Swapping side chains on a minibinder against a DUF1330 protein

The target is a DUF1330 domain-containing protein from Actinomycetota, and the sequence used here may be just one domain of it.

Target sequence: MSNGPTREQVVRYVEDSERILGEVVMLNLLKFRERAESVDGGTGKDSYGRYGEVALKKIAERGGTVVWSGTPDQVFIGDEDVNDWDMVVLVAYPNRAAFLEMVADPEYQEGHRDREGGLARTALLAMTPGEGFAAIDEGKGIR

The site lies mostly on helices. One side is the target's N-terminal helix, with V10, V11 and V14 among the charged R7, E15 and E18, and with P5 and T6 in the loop just before it. The other side takes in R62 and the stretch from A97 to Q109.

The binder has 65 residues and starts as: DDDDDDEEEEDERRVFEILARLLKRKLEQIDDGLSDEERRRAIRRAIINFPRTYPLLLKLLRQSQ

A model of the two together, with the target as the first chain:
């Protein structure tokens, strides 16, 4: 199974970009390979880190912000095999189109191989911020 | 299969149409208070995103089959 989106997921995201005009938060669930699939070697986390340096720059250029990141220490509820993620990252963008424009950036695309080489498994959820958490804004955040 | 090809072409058309409308909306919202130079820069930025985003989406639509 590919780590990329299906046709239906792509179409749905583009449709939502027109229907849902506000901010989007992308939930990244990441499982690293033990060893990178790259010439430089190292761990999968090392490879993802190289991509991350490029990605952080491109996120910022499109008005995005990493609003939270963390390392899961325990699956407290749920199937451990399905939920054994190594890292969780929440990235906010001002709108759904900004995410697409970032991904389409040629410099982002150059770094994408380090992402692929670093990840054994991933999930990416596009989320509308909740009203009570407009809210995720501690006076400084997503609008 | 012919049915799969028809769905792919329809999806590609739908994506194009939505991106075009989003570009139109973005261009219509460029005004008020900007200098002529600032406005020209905003227009160029908006226009350049379309020829980058649409080919990426086409690639994703075709590869996910």
């Amino acid at each position: 199974m590919s780590n990329g989106p299906t046709r239906e997921q792509v179409v749905r995201y583009v449709e939502d970009s027109e229907r849902i005009l506000g901010e989007v938060v992308m939930l990244n669930l990441l499982k690293f390979r033990e060893r990178a699939e790259s010439v430089d070697g190292g761990t999968g986390k090392d490879s993802y880190g190289r991509y991350g340096e490029v990605a952080l720059k491109k996120i910022a250029e499109r008005g995005g912000t990493v609003v939270w990141s963390g390392t899961p220490d325990q699956v407290f509820i749920g199937d451990e095999d399905v939920n054994d993620w190594d890292m969780v990252v929440l990235v906010a963008y001002p709108n759904r189109a900004a995410f697409l424009e970032m991904v389409a950036d040629p410099e982002y695309q150059e770094g994408h191989r380090d992402r692929e080489g670093g990840l054994a498994r991933t999930a990416l959820l596009a989320m509308t911020p909740g009203e009570g958490f407009a809210a995720i804004d501690e006076g400084k955040g997503i609008r | 299969d012919d049915d799969d090809d028809d769905e792919e072409e329809e999806d590609e058309r739908r994506v194009f149409e939505i991106l075009a409308r989003l570009l139109k909306r973005k261009l219509e919202q460029i005004d008020d208070g900007l200098s002529d130079e600032e406005r020209r820069r905003a227009i160029r930025r908006a226009i350049i995103n379309f020829p980058r985003t649409y080919p990426l989406l086409l690639k994703l639509l075709r590869q996910s089959q």

In the starting model, the binder's first helix runs along the target's N-terminal helix. Binder V15, I18 and L22 make side-chain contacts there, while D11, R14, R21 and K26 form salt bridges with target R7, E15, E18 and E101, respectively. The binder's second helix presents N49, R52, L56, L57, L60 and L61.

Every structure and every effect on binding described here is computed, and none is measured. Each mutant is made from the current lead, the best design up to that point, and compared with it. All swaps are in the binder.

R21H+L61A comes out far behind the starting design in the prediction. Binder R21, in the first helix, had a salt bridge with target E18, and L61, late in the second, lay against target R7 and V10. The mutant cannot be placed on the target with any confidence. Histidine is shorter than arginine and mostly uncharged, and alanine offers little nonpolar surface, so either swap could be responsible.

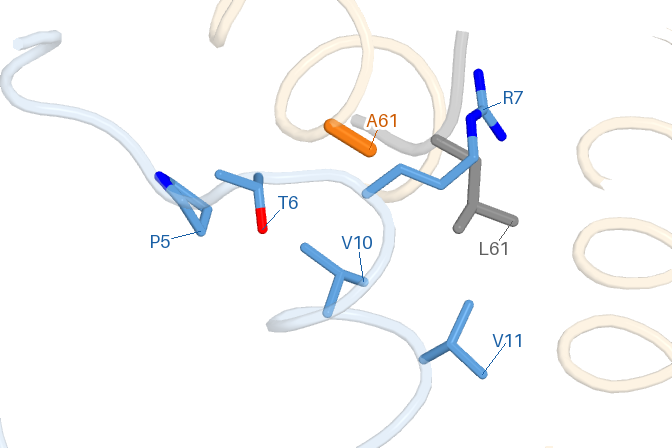
L61A near target R7, V10 and V11, with the old side chain in gray, the new one in orange and the target's residues in blue. Dashes in these pictures mark polar contacts in a single prediction; the description keeps to bonds found in a majority of the models.

With L22A+L56G, predicted affinity falls. Binder L22 rested against target S17 and E18, whereas alanine makes no consistent contact. L56 covered target V103 and A104, and glycine instead makes a backbone hydrogen bond to target Q109. The binder shifts, and its N49 loses its hydrogen bond to target R62 and its contact with E101. One new hydrogen bond is probably poor payment for two leucine side chains, and glycine also tends to loosen a helix. The starting design remains the current lead.

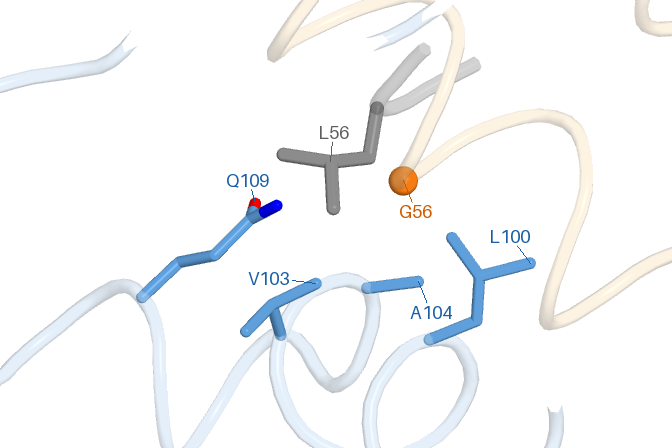
L56G with target L100, V103, A104 and Q109.

I18K is expected to hurt badly. Binder I18, in the first helix, sat against target V14, E15 and E18, and with lysine there the model finds no reliable binding position. A positive charge might seem well suited to two glutamates, but the isoleucine also covers a valine. The likely reading is that this spot calls for nonpolar bulk, and that an ammonium group is costly to shield from water.

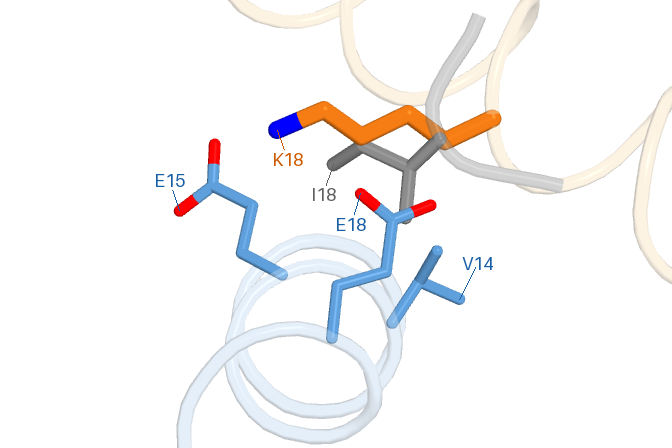
I18K with target V14, E15 and E18.

For R14H+L56Y, predicted affinity drops steeply. Binder R14 lay along target E15 and paired with its charge, while L56 met the small nonpolar side chains of target V103 and A104. No trustworthy complex emerges. Histidine would probably give up the salt bridge, and tyrosine may be too large for the space the leucine filled, but the two effects cannot be separated.

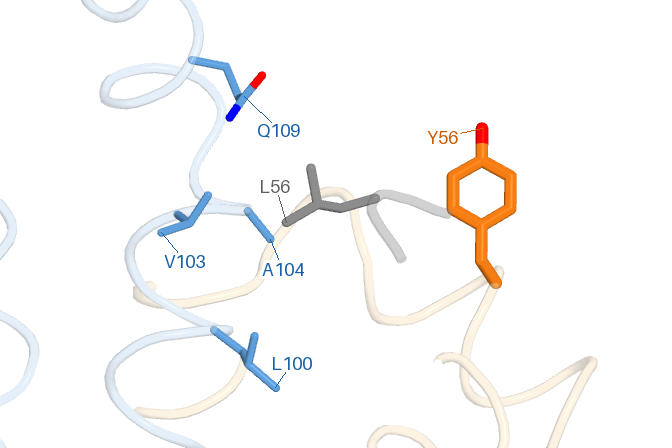
L56Y, overlaid on the starting design's pose, with target L100, V103, A104 and Q109.

D4E+L60F comes out ahead in the prediction. Binder position 4 only grazes target R7, whether it is aspartate or glutamate. At position 60, in the second helix, phenylalanine meets target P5 and V10 just as leucine did. Nearby, binder L57 moves from target V14 to V10, and L61 loses contact with target R7. An aromatic ring offers a broad face to proline and valine, which makes L60F the more plausible source of the gain, although neither swap is tested alone. Both are carried forward in the current lead.

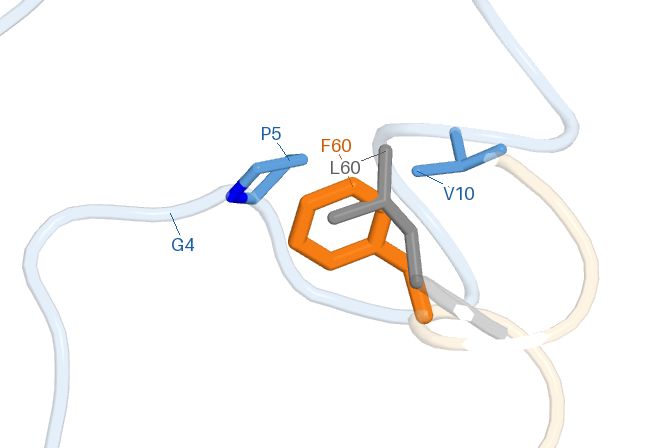
L60F with target G4, P5 and V10.

D11N+Q63G is expected to hurt. Binder D11 formed a salt bridge with target R7 and touched V11, and asparagine keeps only the V11 contact. In the binder's tail, Q63 brushed target P5, and glycine brushes R7 instead. Asparagine has nearly the shape of aspartate without the charge, so the missing ion pair is the natural suspect, though a more flexible tail could contribute.

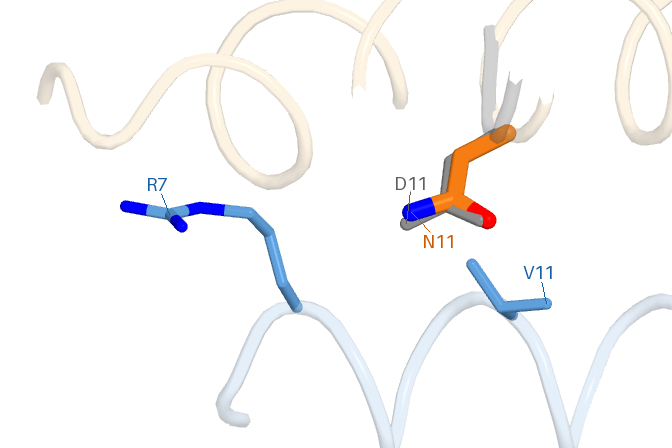
D11N with target R7 and V11.

Predicted affinity rises with N49D. In the binder's second helix, N49 hydrogen-bonded to target R62 and touched E101. Aspartate lies against R62 and forms a salt bridge with it. Binder F50 now reaches target E101, and T53 reaches L100. An unfavorable approach of binder R52 to target R62 disappears, although binder R45 moves close to that same arginine. This swap is made alone, so the gain is its own, probably because a carboxylate suits arginine better than a neutral amide does. N49D joins the current lead.

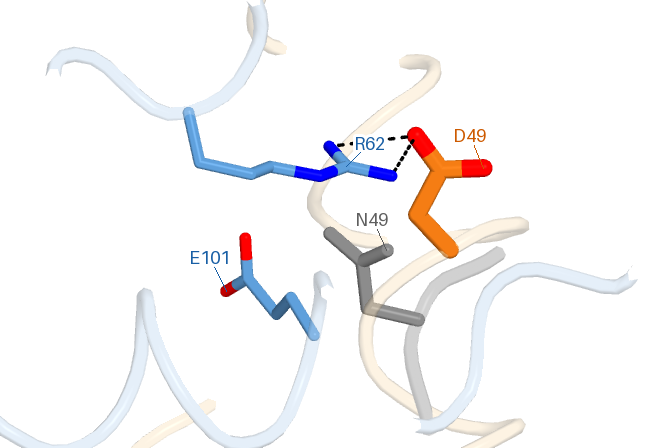
N49D with target R62 and E101.

I18P+F60L falls far behind in the prediction. Binder I18 was in contact with target V14, E15 and E18, and F60 with target P5 and V10. The mutant has no dependable placement on the target. Leucine at 60 was compatible with a docked complex in the starting design, so suspicion rests mainly on the proline, which lacks the backbone NH that a helix needs and also changes the side chain over target V14.

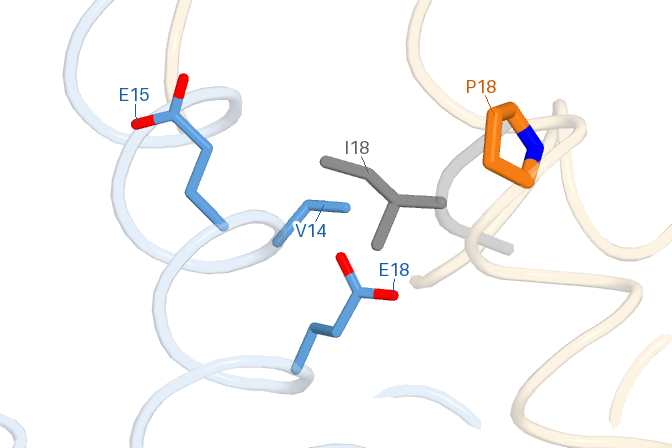
I18P, overlaid on the current lead's pose, with target V14, E15 and E18.

E8I+I18A lowers predicted affinity. Binder E8 had only a glancing contact with target R7, and isoleucine settles against it. Alanine at 18 still touches target V14 but no longer reaches E15 or E18. The first helix readjusts: binder R14 trades its close fit against target E15 for one against V11, L19 replaces V15 on target V14, and R25 hydrogen-bonds to the backbone of target E18. These new contacts do not make up the difference. Alanine is probably too small for position 18, though removing an acid near target R7 may also cost something.

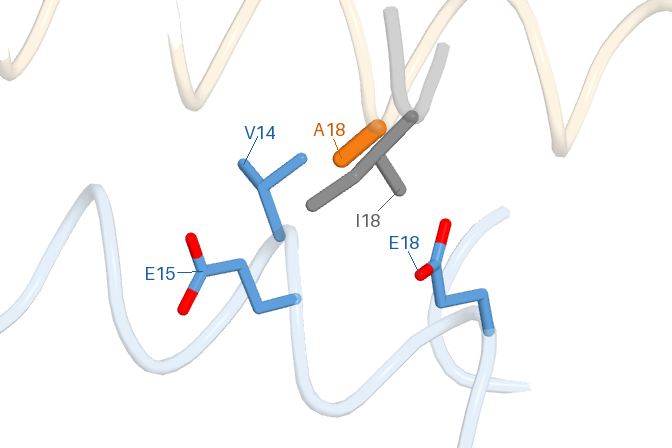
I18A with target V14, E15 and E18.

F60E sends predicted affinity sharply down. The ring of binder F60 covered target P5 and V10, and with glutamate the model cannot settle on a complex. Target R7 is nearby, but the surface this position actually meets is hydrocarbon. The swap probably both removes hydrophobic contact and puts a charge where it is poorly hydrated.

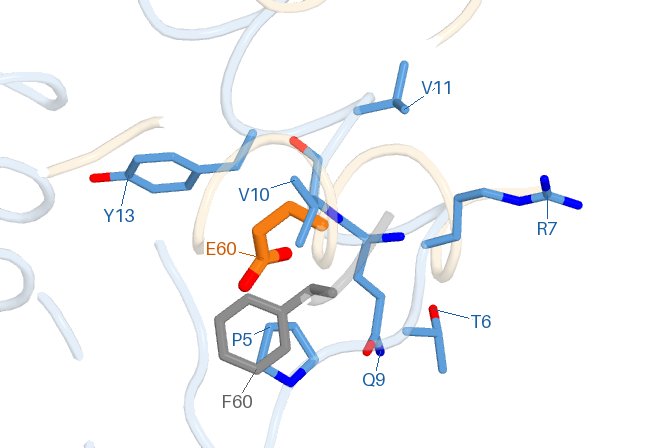
F60E, overlaid on the current lead's pose, with target P5, R7, V10 and their neighbors.

D36G comes out about level in the prediction. Binder position 36 belongs to the second helix but lies away from the site, and neither aspartate nor glycine makes a lasting contact with the target. That fits the lack of effect, and the current lead keeps D36.

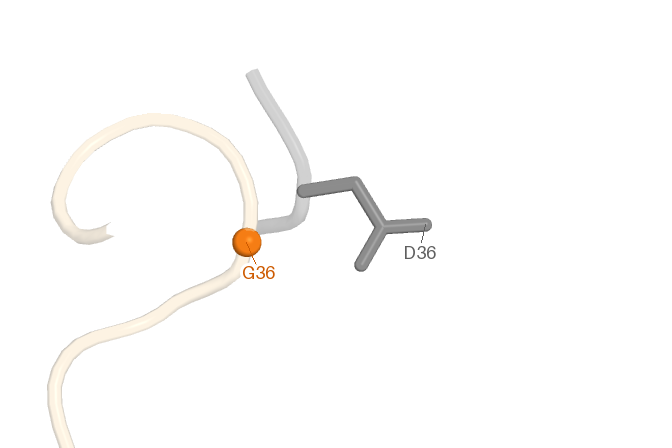
D36G, with no target residue close enough to be drawn.

R14K leaves predicted affinity essentially unchanged. Like the arginine, lysine at binder position 14 lies along target E15 and forms a salt bridge with it. Elsewhere, binder R45 picks up a salt bridge with target E101, with no evident net benefit. A long, positively charged side chain seems to be enough at 14, whichever of the two supplies it. The swap is not carried forward.

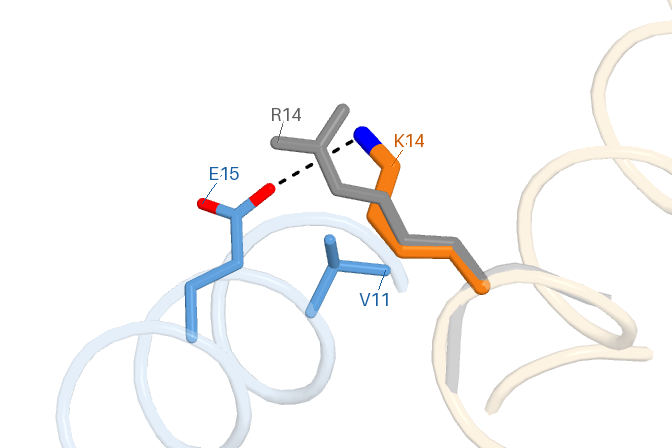
R14K with target V11 and E15.

L22I+T53V is expected to help. In the current lead, binder L22 touched only target E18, and isoleucine reaches both S17 and E18. At binder position 53, valine sits against target L100 and E101 as threonine did. Binder L19 gains contact with target V14, while L57 loses contact with L100. Valine keeps threonine's branched shape but has a methyl in place of the hydroxyl, which should suit a neighboring leucine. Either that or the isoleucine's fit could explain the gain, and both swaps pass into the current lead.

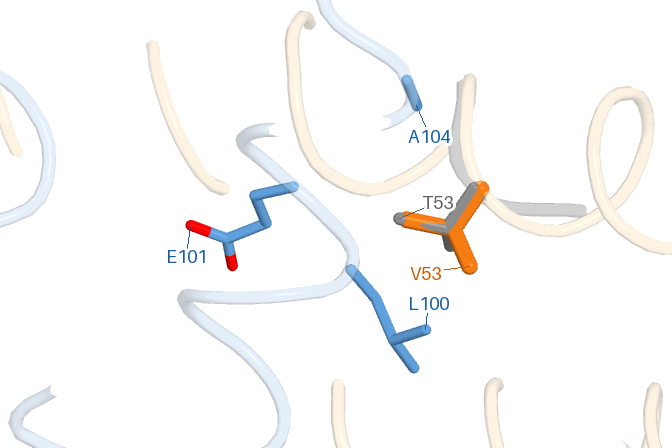
T53V with target L100, E101 and A104.

R21S+K26L ends up far behind in the prediction. Binder R21 paired with target E18, and K26 with target E101, tying the first helix to both sides of the site. Neither serine nor leucine can form a salt bridge, and the mutant's position on the target becomes uncertain. Both mutants that replace R21 fare very poorly, which hints that it matters, but each carries a second swap.

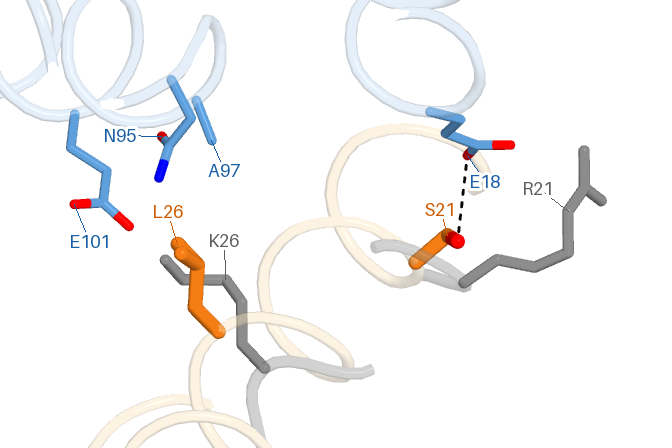
R21S+K26L with target E18, N95, A97 and E101.

With L57K, predicted affinity collapses. Binder L57 rested on target V10, and the lysine mutant yields no convincing docked structure. In the designs so far, this second-helix position has met target V10, V14 and L100, all nonpolar. Lysine would probably bring its charge into that hydrophobic patch without an acidic partner.

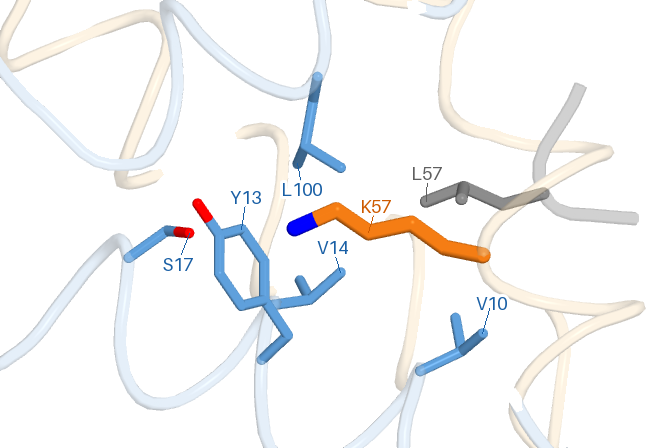
L57K, overlaid on the current lead's pose, with target V10, Y13, V14, S17 and L100.

D11K+R52Q is expected to hurt severely. Binder D11 touched target R7 and V11 and was salt-bridged to R7, while binder R52 lay against target P106. The model offers no secure arrangement for the mutant. Lysine at 11 would face a like charge, and a cost there would agree with the milder setback seen when asparagine only neutralized the position. Both mutants have a second swap, however, and R52Q may share the blame here.

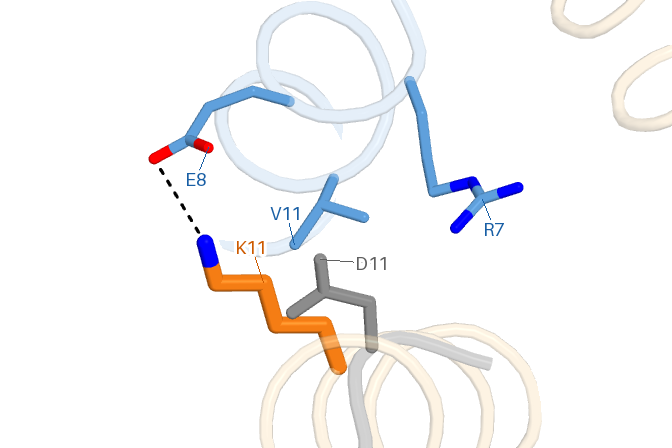
D11K with target R7, E8 and V11.

L57A comes out behind in the prediction. Where binder L57 was firmly against target V10, alanine hardly reaches it, and a renewed contact between binder L61 and target R7 does not compensate. The complex is still modelled, unlike with lysine. Together, the two single swaps suggest that lost nonpolar bulk at 57 is costly and that a charge there is much more so.

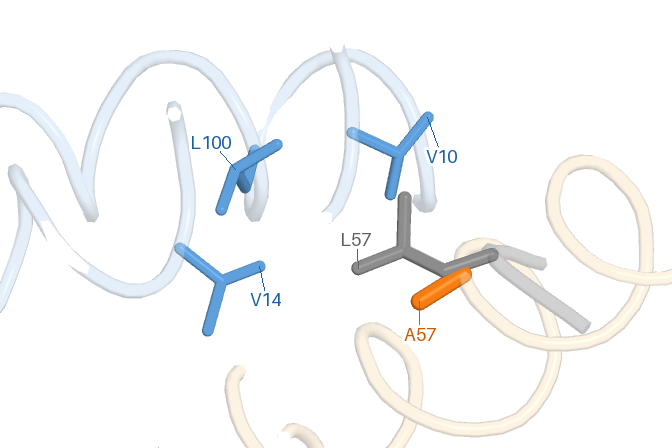
L57A with target V10, V14 and L100.

The best design overall is the starting binder with D4E+L22I+N49D+T53V+L60F. It comes out far ahead of the start in the prediction, and its interface is modelled with confidence.

Final sequence: DDDEDDEEEEDERRVFEILARILKRKLEQIDDGLSDEERRRAIRRAIIDFPRVYPLLLKFLRQSQ

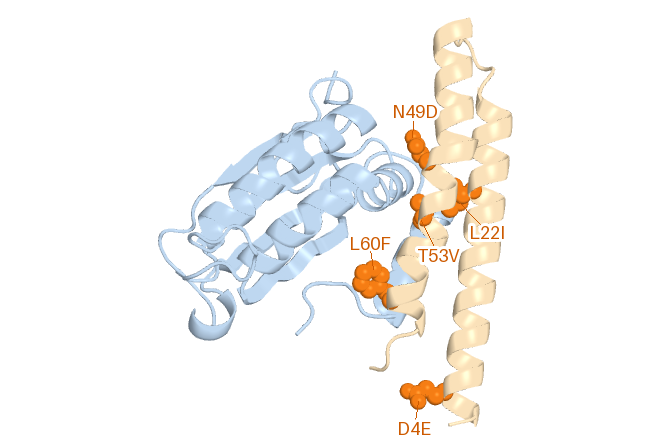
The whole final complex, with the target in pale blue, the binder in pale orange and the side chains that differ from the start as orange spheres.

For this target, the predictions favor a hydrophobic center spread over both binder helices. Single swaps give the clearest evidence for binder I18 over target V14, L57 over V10, and F60 over P5 and V10. These positions want substantial nonpolar side chains. Paired swaps give more tentative support to binder I22 by target S17 and E18, V53 by L100, and L56 over V103 and A104.

Around that center, the predictions favor matched charges. Aspartate at binder 49, facing target R62, is the one gain traced to a single swap, and arginine or lysine serves at binder 14, facing target E15. Binder D11, R21 and K26 also appear worth keeping opposite target R7, E18 and E101, though they were only changed in pairs. The things to avoid are lysine at binder 18 or 57, glutamate at 60, side chains too small to cover the nonpolar patch, proline within an interface helix, and the removal or reversal of the charges in those salt bridges.